Side-chain recognition between a nanobody and a Pseudomonas CdiI protein

The target is a CdiI immunity protein domain-containing protein from Pseudomonas: MLPTPADIDALIGFLPQLYPNGVPIEAYTFKEPHPWPIYAKVVDDFYEQARKDCWLDIDYRPTADRLVSEPGAIEQASLAQLQSLVTYYVRGERFCDGHWGTMIAKGYVQRLLTRLAQLREAM

The starting binder is a nanobody (VHH): QLQLVESGGGLVQAGGSMRLSCAASGSISGYLMGWHRQAPGKQRELVAAIKNGKVLYDDSVKGRFTISRDNTKNTVYLQMNSLKVEDTAVYYCARSDSTWPNEPAYWGQGTQVTVSS

The site has two parts. A target loop running from K31 to Y39 presents the rings of P33, H34, P35 and W36 along with exposed backbone. Beside it lies a charged surface, formed by target D44, E48, R51, E93 and R94 on helices and D97 on another loop. The nanobody starts with CDR1 against target W36 and R51, CDR2 reaching from the ring-rich loop to E93, R94 and D97, and CDR3 lying along that same loop and D44.

Numbering is sequential along each chain and follows no antibody scheme. All structures here are computed predictions, and the outcomes come from evaluating their interfaces rather than from measurement. Each mutant is made from the best nanobody so far, called the incumbent, and is compared with it.

1. N52→Q is predicted to diminish binding. In CDR2, N52 hydrogen-bonds to the backbone of target E93 and to target D97 while resting against R94. The mutant cannot be placed reliably on the target. Glutamine keeps the amide but carries it one methylene farther out, which suggests that these bonds depend on reach as well as chemistry.

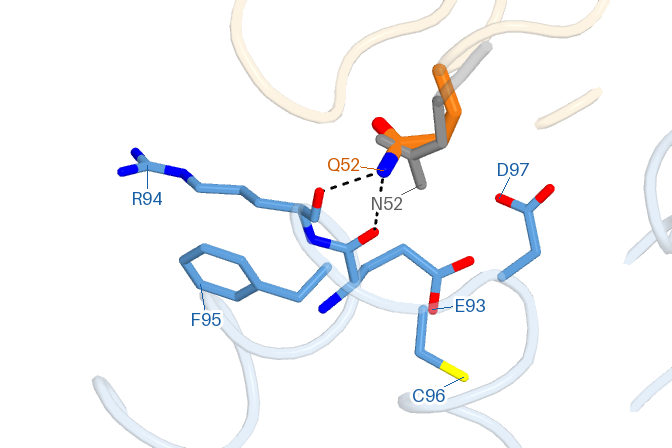
N52→Q near target E93, R94 and D97, with the old side chain in gray, the new one in orange and target residues in blue. Each close-up shows one of several predicted models, with close polar atoms joined by dashes; a bond that most other predictions lack is treated as absent in the text.

2. K51→A is predicted to be severely damaging. The CDR2 lysine lies against target W36 and forms salt bridges with target E93 and D97, using both its hydrocarbon stem and its charged tip. Alanine has neither the length nor the charge, a likely reason for the loss, although the mutant yields no dependable binding geometry.

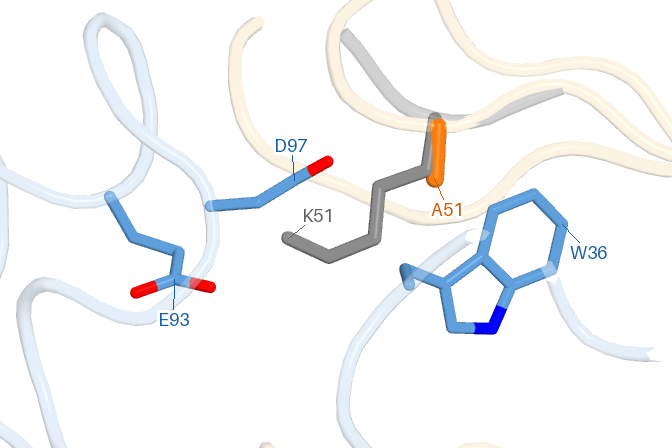
K51→A, laid onto the incumbent's pose, with target W36, E93 and D97.

3. With Y31→Q/T99→E, predicted binding is much weaker. Y31 in CDR1 leans on target R51, while T99 in CDR3 hydrogen-bonds to target W36 and the Y39 backbone and touches I38 and Y39. The new contacts are uncertain. Removing an aromatic face could be costly, as could bringing a carboxylate near target D44, but the two effects cannot be separated.

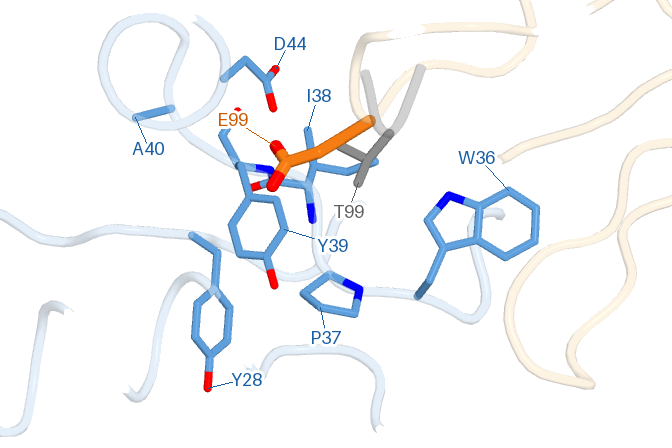
T99→E, superimposed on the incumbent's pose, with target W36, I38, Y39 and D44.

4. K54→G is predicted to be tolerated, with no appreciable change, and the incumbent stays. Glycine gives up a salt bridge to target D97, a hydrogen bond to the P35 backbone and most of this CDR2 position's contact with P35 and W36. New packing may compensate: binder K51 and N52 settle against target D97, and binder P101 against W36.

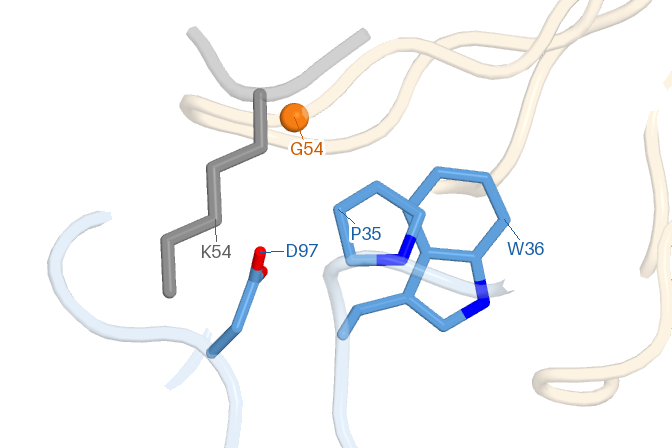
K54→G beside target P35, W36 and D97.

5. N52→D is strongly disfavored by the calculation. Aspartate is about the size of asparagine, but it cannot donate the side-chain hydrogen bonds that the target's E93 backbone and D97 would accept. It also puts a negative charge beside two acids. With no trustworthy model of this complex, repulsion remains an inference.

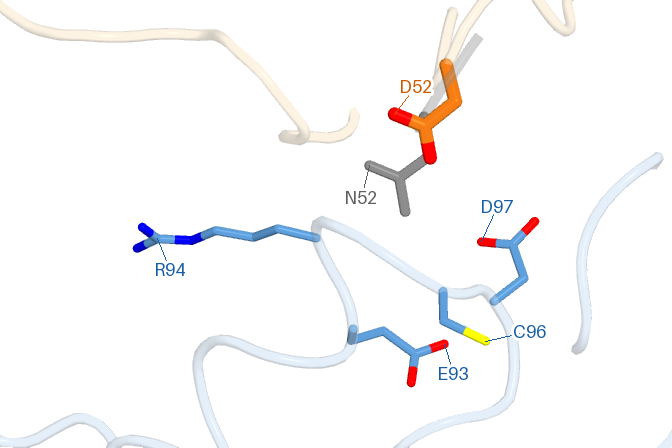
N52→D among target E93, R94 and D97.

6. L56→D is predicted to be damaging. The CDR2 leucine makes a nonpolar contact with the ring of target P33. The mutant's position on the target is unresolved, but a shorter, charged group that is costly to strip of water is probably a poor partner for proline.

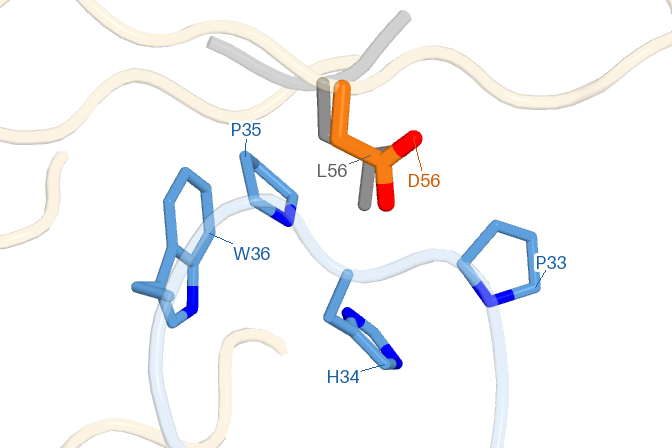
L56→D alongside target P33, H34, P35 and W36.

7. Predicted binding is weaker for N52→D/T99→V. Both replacements remove side-chain hydrogen-bond donors, one facing the backbone of target E93 and the other that of Y39. The penalty is smaller than for N52→D alone, but the model is too uncertain to supply contacts that explain the difference.

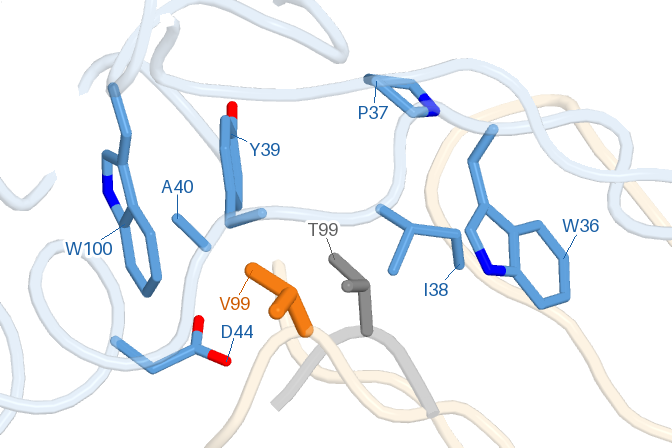
T99→V, overlaid on the incumbent's pose, with target W36, P37, I38 and Y39.

8. S29→Y is predicted to boost binding, and the mutant becomes the incumbent. The CDR1 serine only grazes target R94, whereas tyrosine lies against it. An aromatic ring offers a broad surface to arginine's long chain and flat charged end, and this added packing plausibly accounts for the gain.

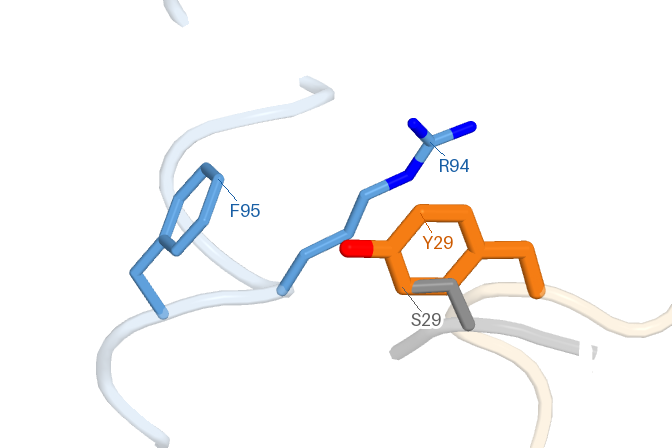
S29→Y next to target R94 and F95.

9. D97→N/N102→Y is predicted to be advantageous, and both CDR3 replacements are carried forward. Binder D97 sits close to the like charge of target E48. Asparagine turns that encounter into a hydrogen bond, keeping the packing and its own backbone bond to target R51. Binder N102 has no consistent partner, while Y102 touches and hydrogen-bonds to target H34. Nearby, binder T99 trades its bonds to target D44 for one to the P37 backbone. Relief of repulsion, the new ring contact or both may be responsible.

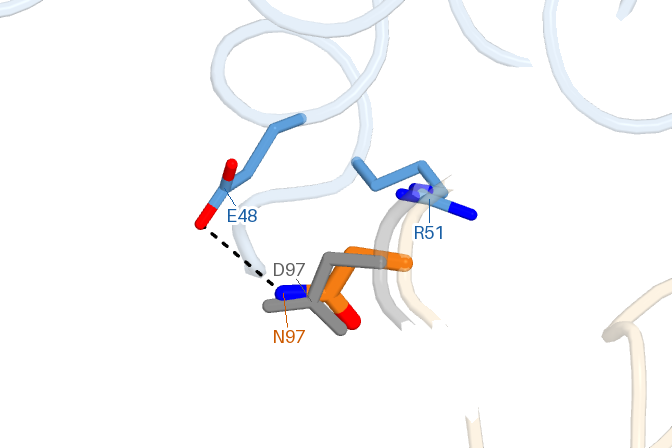
Binder D97→N with target E48 and R51.

10. The calculation favors G30→D, which joins the incumbent. Glycine scarcely reaches target R94, but aspartate forms a salt bridge with it, and the backbone at this CDR1 position now hydrogen-bonds to target R51. Binder L56 also gains contact with target W36. These additions appear to outweigh the loss of binder N52's bond to target D97 and of binder T99's contact with I38.

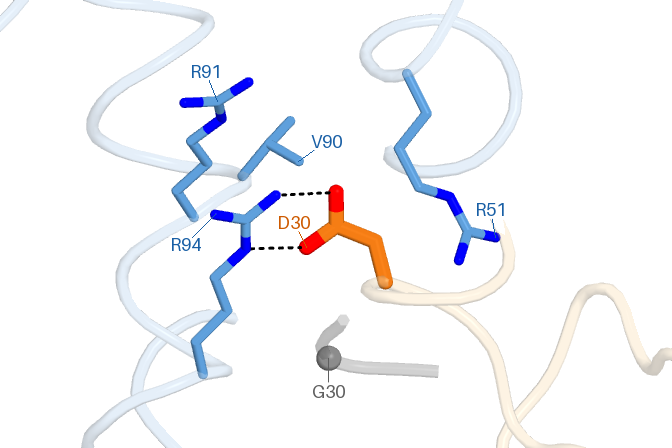
G30→D with target R51, V90, R91 and R94.

11. T99→I is predicted to diminish binding sharply. The incumbent's threonine hydrogen-bonds to the target backbone at P37 and Y39, and its own backbone bonds to W36. Isoleucine retains the branching but lacks the hydroxyl and adds bulk. No convincing arrangement emerges for the mutant, so lost bonds compounded by crowding are only a probable explanation.

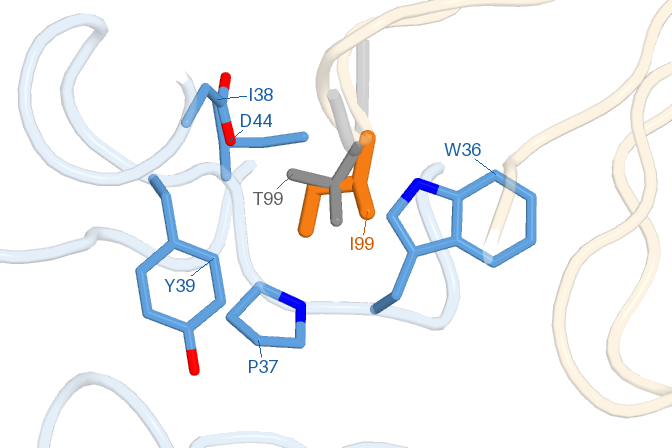
T99→I beside target W36, P37, I38 and Y39.

12. N52→D, now made in the updated incumbent, gives much weaker predicted binding. The hydrogen bond to the target E93 backbone and the packing against R94 both disappear, and the new carboxylate lies close to target D97. The contrast with binder D30 is instructive: both positions neighbor target R94, but the surroundings of position 52 seem to be dominated by the target's acids.

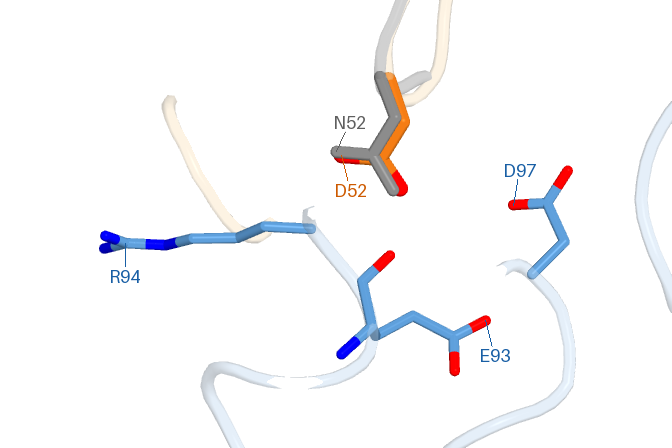
N52→D in the vicinity of target E93, R94 and D97.

13. V55→F/P101→L is predicted to be highly damaging. Position 55 in CDR2 only brushes target P35 and W36 with either side chain. In CDR3, leucine contacts target W36 where proline meets H34. Binder W100 also loses H34, and binder T99 exchanges its bonds to W36 and P37 for bonds to target D44. The pattern suggests that proline holds CDR3 in register, though a contribution from F55 cannot be excluded.

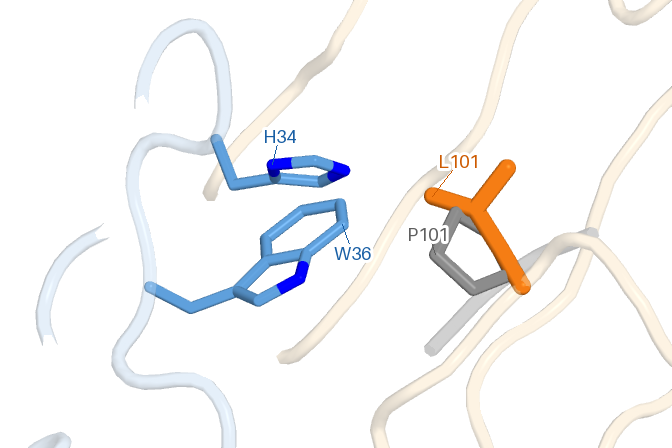
P101→L with target H34 and W36.

14. N52→L/S98→N is heavily disfavored by the calculation. Leucine still rests on target R94 but loses the hydrogen bond to the E93 backbone, while either residue at CDR3 position 98 touches target D44. Binder D30 gains packing against R94, and binder K54 a bond to the P35 backbone, without making up the deficit. The missing amide at 52 is the likelier cause, although S98→N is not tested alone.

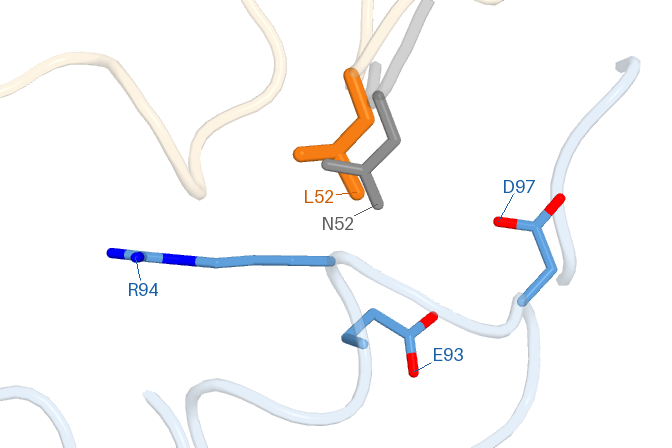
N52→L near target E93, R94 and D97.

15. D30→G/Y31→E is predicted to diminish binding. In place of the tyrosine's packing, E31 makes a salt bridge with target R51 and a hydrogen bond to Y47. The return to glycine, however, removes the salt bridge to target R94 and a backbone bond to R51, and reverses the smaller shifts that accompany D30. Binder N97 also loses its backbone bond to target R51, which now lies near the like charge of binder R95. One new ion pair apparently does not repay these costs.

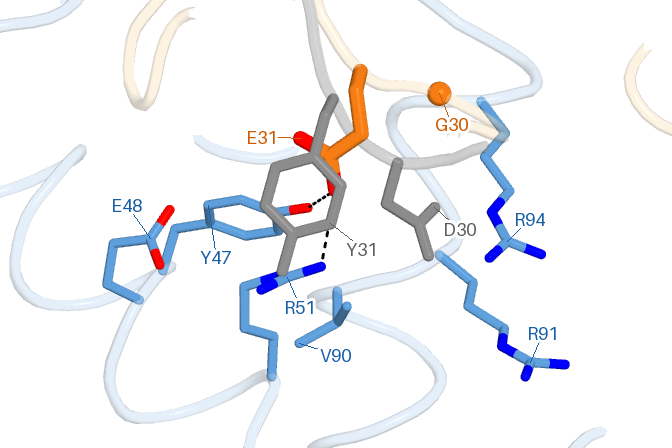
D30→G/Y31→E with target Y47, R51 and R94.

16. With T99→V alone, predicted binding is weaker. Valine nearly matches threonine in shape, keeps the backbone bond to target W36 and fits against W36, I38 and Y39, but the bonds to the P37 and Y39 backbone are gone. Elsewhere, binder N52 regains its bond to target D97, and binder L56 shifts from W36 to P35. The comparison points to the hydroxyl as worth more than extra nonpolar contact, and valine's smaller size may explain why it costs less than isoleucine.

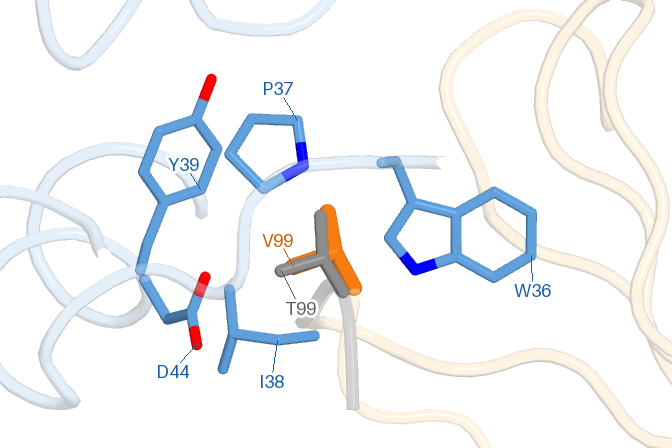
T99→V among target W36, P37, I38 and Y39.

17. T99→R is predicted to be very damaging. Arginine keeps the backbone bond to target W36, lies along W36 and Y39, and reaches E93 to form a salt bridge. Yet the bonds to the target's P37 and Y39 backbone vanish, and binder K51 loses its own bridge to E93. The new ion pair thus seems to displace an existing one, at the price of threonine's hydrogen bonds.

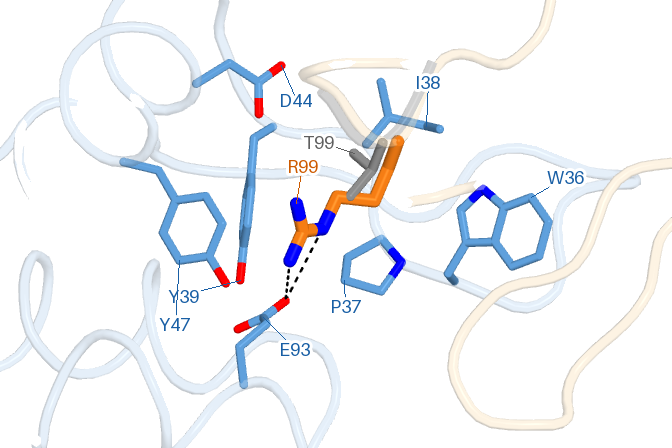
T99→R with target W36, P37, Y39 and E93.

18. P101→R makes predicted binding far weaker. Proline sits against target H34 and restricts the CDR3 backbone, whereas arginine is long, flexible and charged. Its contacts cannot be assigned with confidence, but loss of the compact ring and its hold on the loop would also fit the mutant containing P101→L.

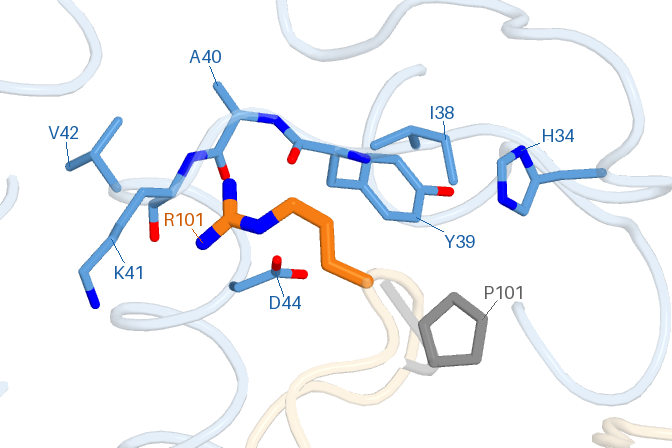
P101→R, placed on the incumbent's pose, with target H34, I38, Y39 and D44.

The best design of the series carries S29→Y/G30→D/D97→N/N102→Y. Its interface is modelled with confidence, and its predicted binding is much stronger than that of the starting nanobody.

Its sequence is: QLQLVESGGGLVQAGGSMRLSCAASGSIYDYLMGWHRQAPGKQRELVAAIKNGKVLYDDSVKGRFTISRDNTKNTVYLQMNSLKVEDTAVYYCARSNSTWPYEPAYWGQGTQVTVSS

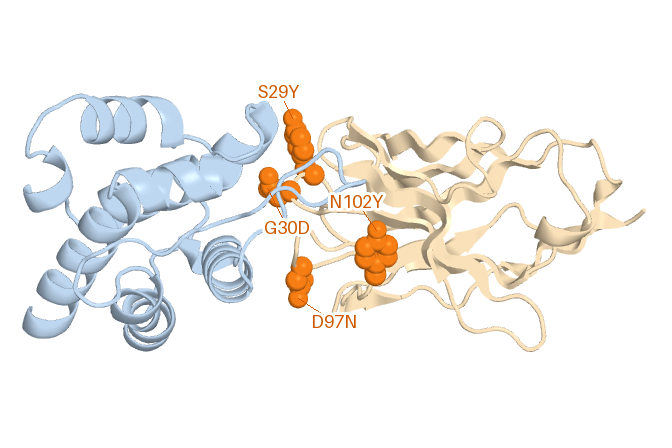
The final complex, with the target in pale blue, the binder in pale orange and the side chains that differ from the start as orange spheres.

Against this target, the predictions favor a binder that matches charge patch by patch. In CDR1, they favor an aromatic ring at 29 and an acid at 30 facing target R94, with Y31 retained against target R51. In CDR2, they favor a long, positive lysine at 51 to span target W36, E93 and D97, and a short, neutral amide at 52 to meet the E93 backbone. Nonpolar L56 suits target P33, while binder K54 appears dispensable despite its salt bridge.

In CDR3, the predictions favor threonine at 99, whose small hydroxyl-bearing side chain fits the target loop's backbone, and proline at 101 against target H34. Between them, W100 covers target K31, H34 and I38, though its contribution is untested. A neutral amide at 97 beside target E48 and a tyrosine at 102 against H34 are favored as a pair.

The changes to avoid, on these predictions, are acids at binder positions 52 or 56, a longer side chain at 52, truncation of K51, a nonpolar or bulky charged residue at 99, and loss of the proline at 101. New contacts appear most useful where the binder is only loosely engaged, and where they leave the salt bridges of K51 and the bonds from N52 and T99 to the target backbone intact.